Engineer: The target is the RNA polymerase sigma factor 70 region 4 type 2 domain-containing protein from Mycolicibacterium.

Target sequence: MSADRAAVLNALKSLQPAHRDLIRRAHHLGSTTEHIAAELGIDEATVKRELHCALRAMRDLLPNRHCA

Starting minibinder: MSEEEKIKLGVKSLKNFIEYLKENGIDVNDEGKEMEAVYWLLTFIEFAEEIYSPEQLLKIVKKLVKSKRIVKRIEKVLKEN

Modelled complex:
């Protein structure tokens, strides 16, 4: 297993479950923030804000010494 | 669903993800930040490999990522065990 894949797996495992779920839903075939909002029963603005938080949390967990 | 249709949906999914990243200040075509771009593309791959083969994943990435250096890195990772 490559070190790059291991770093991503470790970051995903370290995310709060709610954040990981939003990132997973963002990769679901044909998903939009509107579709995700409908599935979760919340407004689209909230989905966009929470997805933004999830992506920032993931970014903080990814290695940055080689990317800086 | 046909293989071609399945690939088109994968491209749309990655395109949507790339757009989300851009809204958050992350550009997967920025060669100045190659490793961050690689990690984000591998994040997509981690969720998508249940659906797509390594060859299909590479086709999807090549449709949207212009950097040959980043694409070559992704290809290497997909070929490793």
């Amino acid at each position: 297993m490559s070190a790059d894949r291991a770093a991503v797996l470790n970051a995903l495992k370290s995310l709060q479950p709610a954040h990981r779920d939003l990132i997973r839903r963002a990769h679901h075939l044909g998903s939009t923030t509107e579709h995700i909002a409908a599935e979760l029963g919340i407004d689209e603005a909230t989905v966009k804000r929470e997805l933004h938080c999830a992506l920032r949390a993931m970014r903080d967990l990814l290695p940055n010494r080689h990317c800086a | 669903m046909s293989e071609e249709e399945k690939i088109k949906l994968g491209v749309k999914s990655l395109k949507n993800f790339i757009e989300y990243l851009k809204e958050n200040g992350i550009d997967v075509n920025d060669e100045g930040k190659e490793m961050e771009a690689v990690y984000w593309l591998l994040t997509f791959i981690e969720f998508a490999e249940e659906i797509y083969s390594p060859e299909q994943l590479l086709k999807i990435v090549k449709k949207l990522v212009k950097s040959k250096r980043i694409v070559k890195r992704i290809e290497k990772v997909l070929k490793e065990n």

Analyst: All structures and binding outcomes here are predictions from modelled interfaces, not measurements.

Engineer: Does N24E+E36K+V77L+E80G improve or worsen predicted binding?

Analyst: Neither; it looks neutral, so the starting design stays. Binder Glu24 keeps the hydrogen bond to target His52 and adds a salt bridge to Arg56, while binder Lys36 gives up the bridge to target Arg59. The gain and loss may cancel.

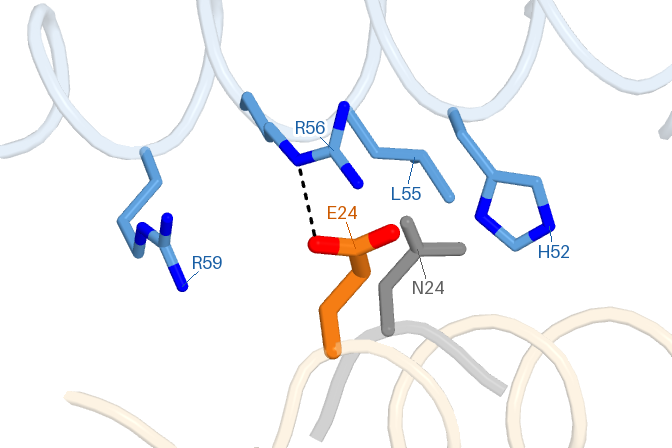
N24E, with the old side chain gray, the new one orange, and target His52, Arg56 and Arg59 blue. Only one of the repeated predictions is pictured each time, with dashes for its possible hydrogen bonds; the text follows the consensus of the predictions, so the two can differ.

Engineer: Imagine only W40F changes. How does affinity compare?

Analyst: Predicted affinity is roughly unchanged. The smaller ring on the binder's second helix loses target Leu55 but still rests against Met58, Arg59 and Leu62, which apparently suffices.

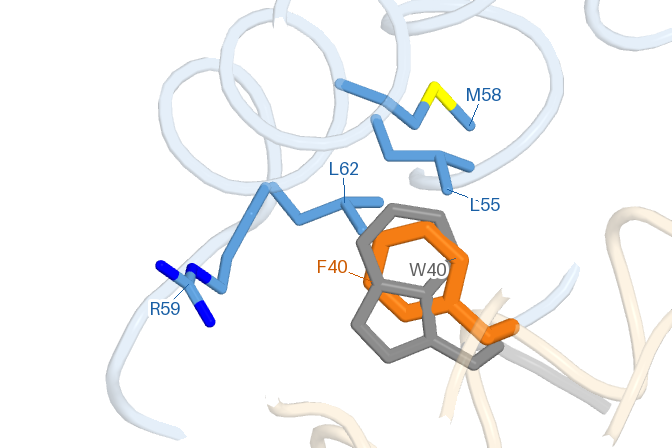
W40F beside target Leu55, Met58, Arg59 and Leu62.

Engineer: Is the Y20E+E36W+T43I+E49Q variant a stronger binder?

Analyst: No, it is predicted to be equivalent. Binder Glu20 trades packing against target Ala26 and Thr33 for a salt bridge to Lys48. Binder Trp36 and Gln49 replace the bridges to target Arg59 and Arg5 with packing and a hydrogen bond, respectively.

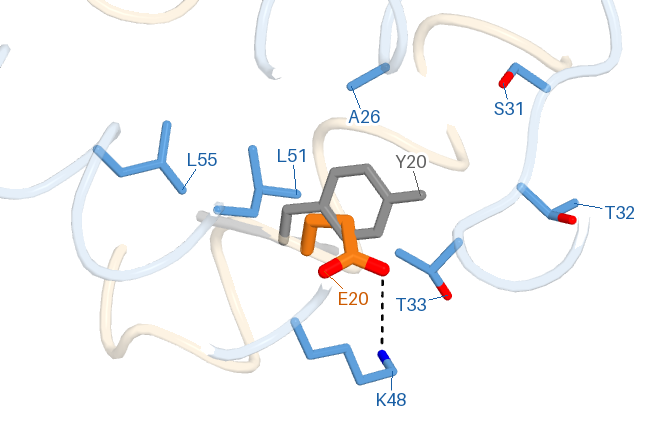
Y20E beside target Ala26, Thr33, Lys48 and Leu51.

Engineer: Does Y20N+M35L+F47L+E49D make a better or worse binder?

Analyst: A worse one, by prediction. Binder Asn20 loses target Ala26 and Thr33, and binder Leu47 loses target Leu12. Removing two aromatic rings probably thins the packing, though no single swap can be blamed.

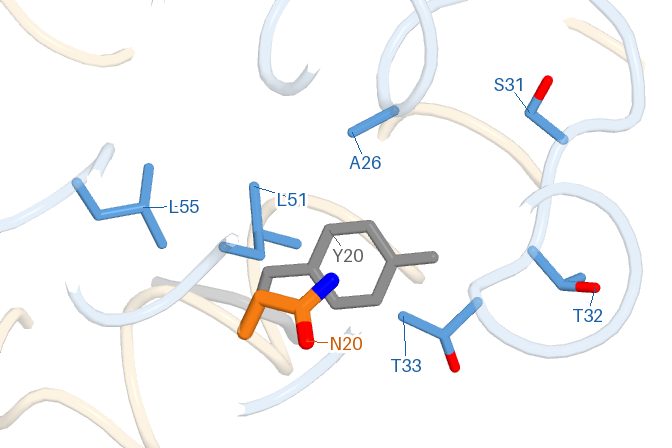
Y20N beside target Ala26, Thr33 and Leu51.

Engineer: Does N81M push affinity up or down?

Analyst: Neither direction, the prediction suggests. The binder's last residue goes from grazing target Met1 and Ser2 to lying against Arg5, without evident benefit.

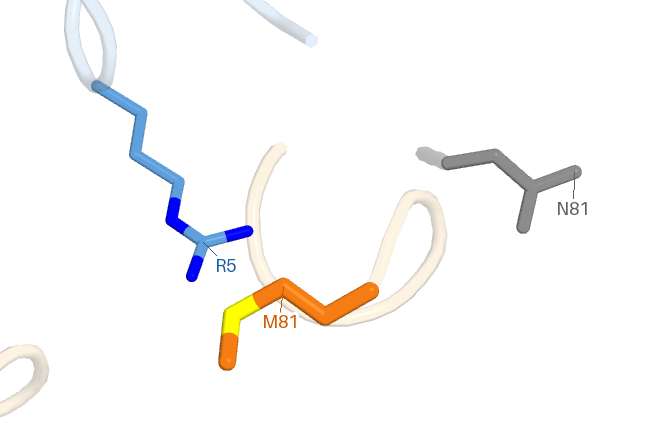
N81M near target Arg5, with the old binder overlaid on the new pose.

Engineer: After Y20H, does binding go down?

Analyst: No, predicted binding goes up, making this the best design so far. On the binder's first helix, His20 keeps target Ala26 and Leu51, exchanges Thr33 for Thr32, and hydrogen-bonds to the Ser31 backbone. A compact ring that both packs and bonds seems to suit this partly polar patch.

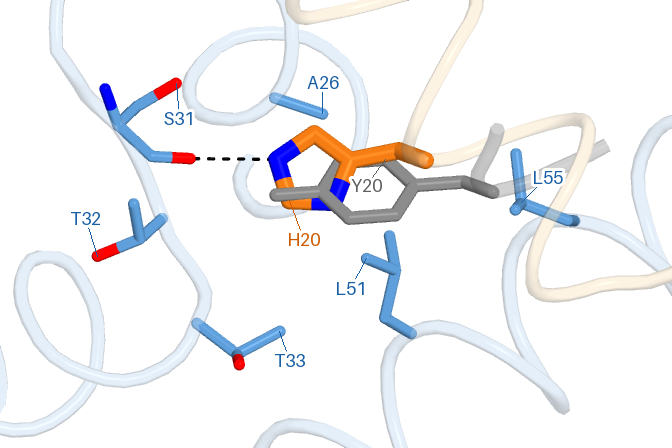
Y20H beside target Ala26, Ser31, Thr32 and Leu51.

Engineer: Does Y39V improve or worsen binding?

Analyst: It greatly worsens predicted binding. Tyr39, on the binder's second helix, spans target Asp4, Val8, Leu62 and Pro63. Valine reaches only Val8 and Leu62, and is probably too small to cover this surface.

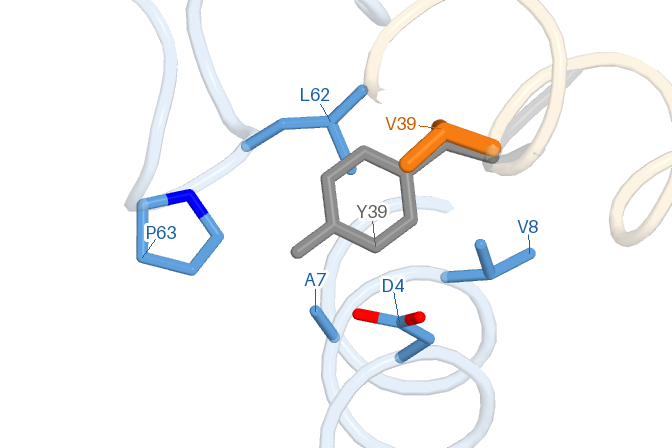
Y39V beside target Asp4, Val8, Leu62 and Pro63.

Engineer: Suppose the best design so far takes K12V+M35K+Y39L+R73N. How does affinity compare?

Analyst: Predicted affinity is lower. Binder Lys35 takes over Arg73's salt bridge to target Asp4, and binder Asn16 loses its bond to target Ser31. Binder Leu39 touches the same residues as tyrosine. It may fit them less well, but these swaps cannot be separated.

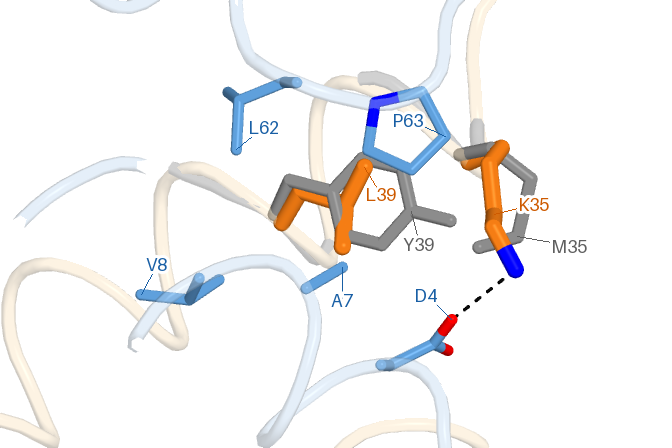
Y39L+M35K beside target Asp4, Val8, Leu62 and Pro63.

Engineer: Is the N16K variant a stronger binder?

Analyst: No, it is computed to be equivalent. Binder Asn16 hydrogen-bonds to the target backbone at Ala26, His28 and Ser31, whereas lysine only brushes that area. The contacts do not explain why the loss is tolerated.

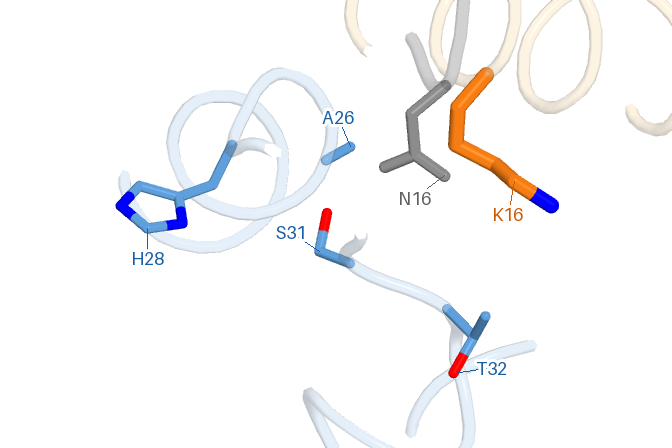
N16K beside target Ala26, His28, Ser31 and Thr32.

Engineer: Does T43V make the binder better or worse?

Analyst: Better in the prediction, so it joins Y20H in the best design so far. Binder Thr43 sits against target Met58, while valine lightly touches Val8, Leu12, Ile23, His27 and Met58. Replacing a hydroxyl with a methyl may suit these mostly nonpolar surroundings, even without closer packing.

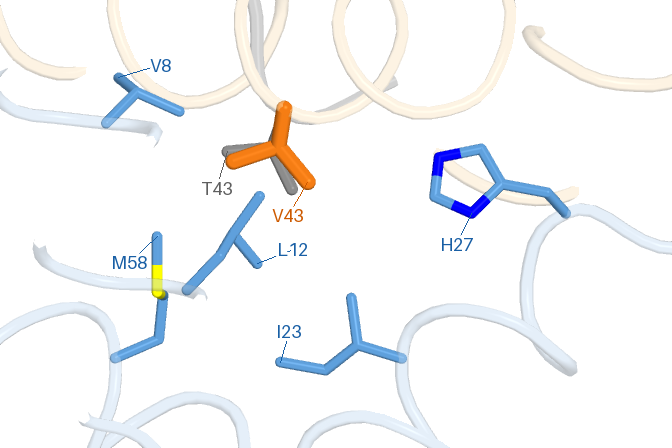
T43V among target Val8, Leu12, Ile23, His27 and Met58.

Engineer: Does K33N move affinity up or down?

Analyst: Neither, as modelled. Lys33, in a binder loop, has no stable partner on the target, and asparagine merely skims target Asn64.

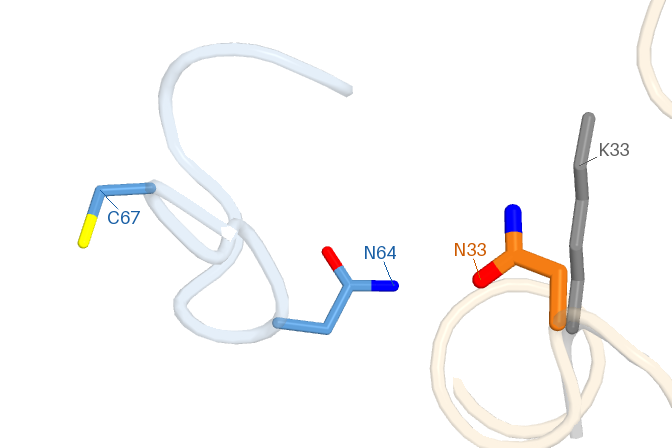
K33N near target Asn64 and Cys67.

Engineer: Does binding drop after V77A?

Analyst: No, predicted binding stays level. Alanine on the binder's fourth helix still meets target Arg5, so valine's extra bulk seems unnecessary.

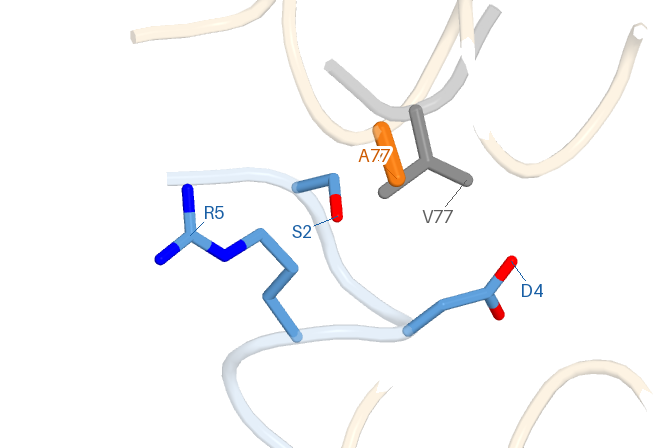
V77A beside target Ser2, Asp4 and Arg5.

Engineer: Does F17P improve or worsen binding?

Analyst: It sharply worsens predicted binding. Binder Phe17 contacts target Ile23 and His27 and shares a backbone hydrogen bond with Ala26; proline keeps only His27. Neighbouring binder Asn16 also loses bonds. Proline removes the aromatic ring and, lacking a backbone NH, may distort the first helix.

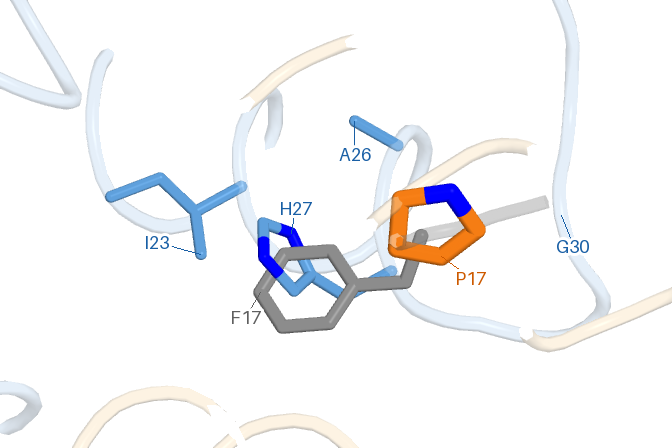
F17P beside target Ile23, Ala26 and His27.

Engineer: Imagine a variant with H20M+N24L+K33W+E49W. How does its affinity compare?

Analyst: It is predicted to be lower than that of the best design so far. Binder Met20 and Leu24 forfeit hydrogen bonds to target Ser31 and His52, and binder Trp49 forfeits the salt bridge to target Arg5. The new packing apparently cannot repay the combined polar losses.

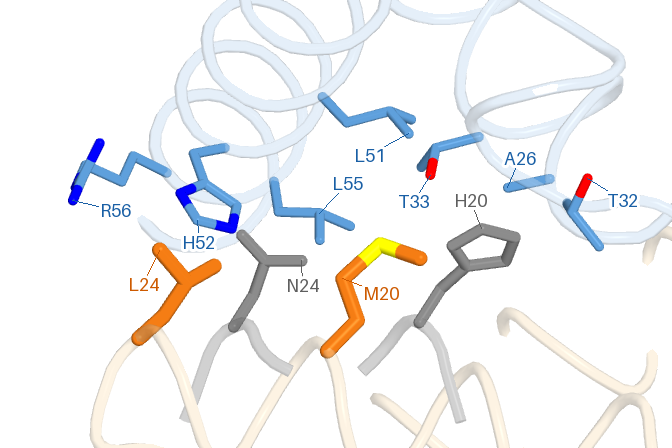
H20M+N24L beside target Leu51, His52, Leu55 and Arg56.

Engineer: Is the K8E+K33N+W40F+I51T variant a stronger binder?

Analyst: Yes, it is predicted to be stronger, and all four swaps carry forward. Binder Phe40 covers target Leu55, Met58, Arg59 and Leu62, as tryptophan does, and the other three positions make no lasting target contact before or after. W40F and K33N each look neutral alone in earlier variants, and the contacts leave this gain unexplained.

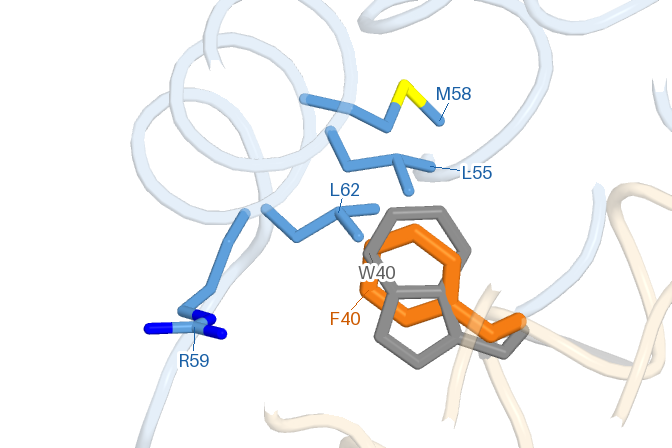
W40F beside target Leu55, Met58, Arg59 and Leu62.

Engineer: Does L9K+N16R+M35N+Y39I give a better or worse binder?

Analyst: A far worse one, by prediction. Binder Ile39 misses target Pro63, binder Arg16 lacks asparagine's bonds to the target backbone, and binder Phe40 loses target Leu62. Given Y39V, losing tyrosine is a plausible cause, though it is not isolated here.

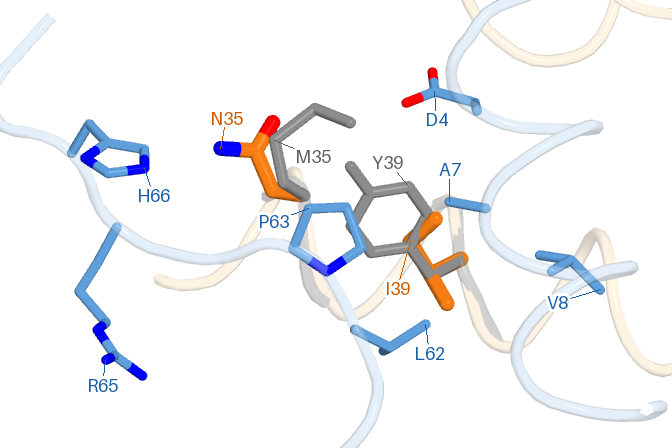
Y39I+M35N beside target Asp4, Val8, Leu62, Pro63 and Arg65.

Engineer: Does E36A push affinity up or down?

Analyst: Neither way, in the prediction. Binder Glu36 lies against target Arg59 and forms a salt bridge with it, while alanine hardly reaches it. That bridge appears dispensable.

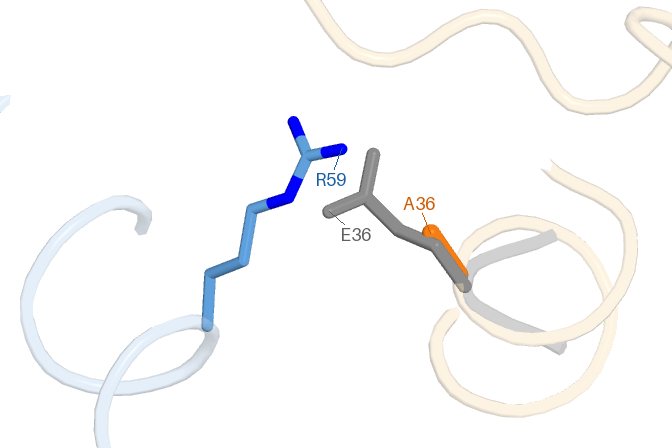
E36A beside target Arg59.

Engineer: After F17H, does binding go down?

Analyst: Yes, predicted binding falls steeply. Binder His17 keeps contact with target His27 and adds a hydrogen bond to it, but loses Ile23 and Ala26. Binder Asn16 again loses bonds to the target backbone. This site seems to need a nonpolar ring more than a new hydrogen bond.

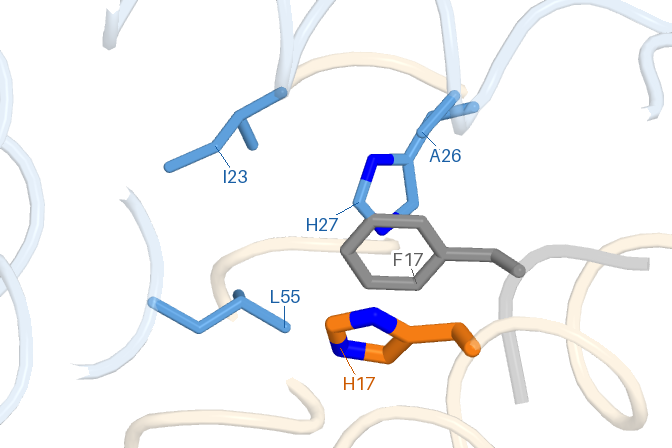
F17H beside target Ile23, Ala26 and His27.

Engineer: Does N16K+Y39K+E49D+N81A improve or worsen binding?

Analyst: It worsens predicted binding. Binder Lys39 retains target Val8 and Leu62 and bonds to the Pro63 backbone, but loses Asp4. At target Arg5, binder Asp49 keeps the salt bridge while binder Ala81 loses a hydrogen bond. With N16K neutral alone earlier, the missing tyrosine is again a likely contributor.

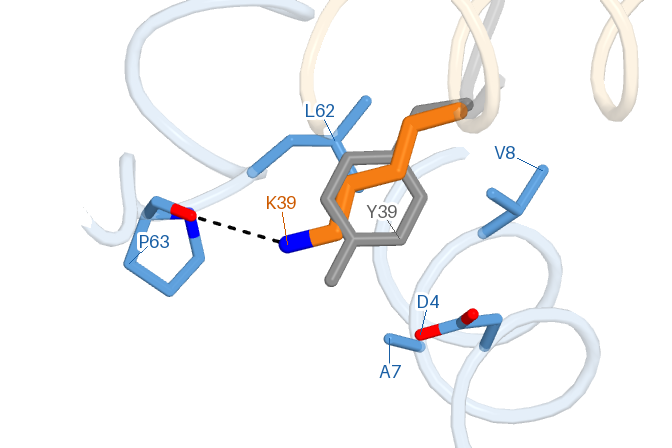
Y39K beside target Asp4, Val8, Leu62 and Pro63.

Engineer: Which design is best overall?

Analyst: The one carrying K8E+Y20H+K33N+W40F+T43V+I51T. It is predicted to bind far better than the start, with a confidently modelled interface.

Final sequence: MSEEEKIELGVKSLKNFIEHLKENGIDVNDEGNEMEAVYFLLVFIEFAEETYSPEQLLKIVKKLVKSKRIVKRIEKVLKEN

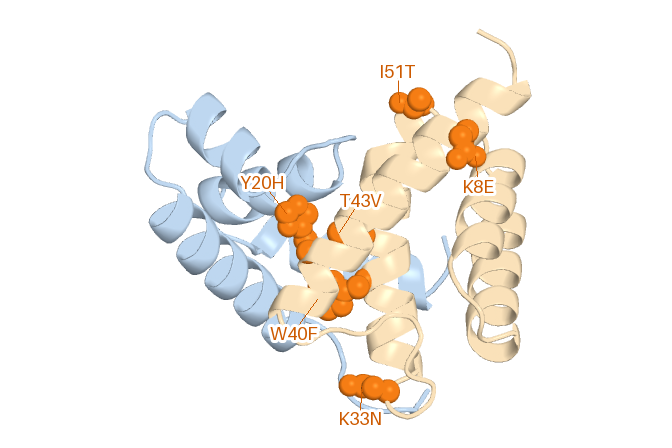
The final complex, with the target pale blue, the binder pale orange, and side chains that differ from the start as orange spheres.

Engineer: What does this target want from a binder?

Analyst: The predictions most clearly favor two aromatic anchors: binder Phe17 against target Ile23, Ala26 and His27, and binder Tyr39 across target Asp4, Val8, Leu62 and Pro63. They also favor histidine at binder position 20, bonding to the target Ser31 backbone, and a small nonpolar valine at binder position 43.

Phenylalanine is enough at binder position 40 to cover the patch around target Met58. Binder Phe47 covers target Leu12, Ile23, Arg24 and His27 and looks worth keeping, though its only swap comes with others. Binder Glu46 and Glu49 pair with target Arg5, and binder Arg73 with target Asp4, but none is tested alone. Binder positions 16, 33, 36, 77 and 81 each tolerate a single swap.

The predictions argue against proline or histidine at binder position 17, aliphatic residues or lysine at 39, and trading the polar contacts at 20, 24 and 49 all at once for hydrophobic bulk.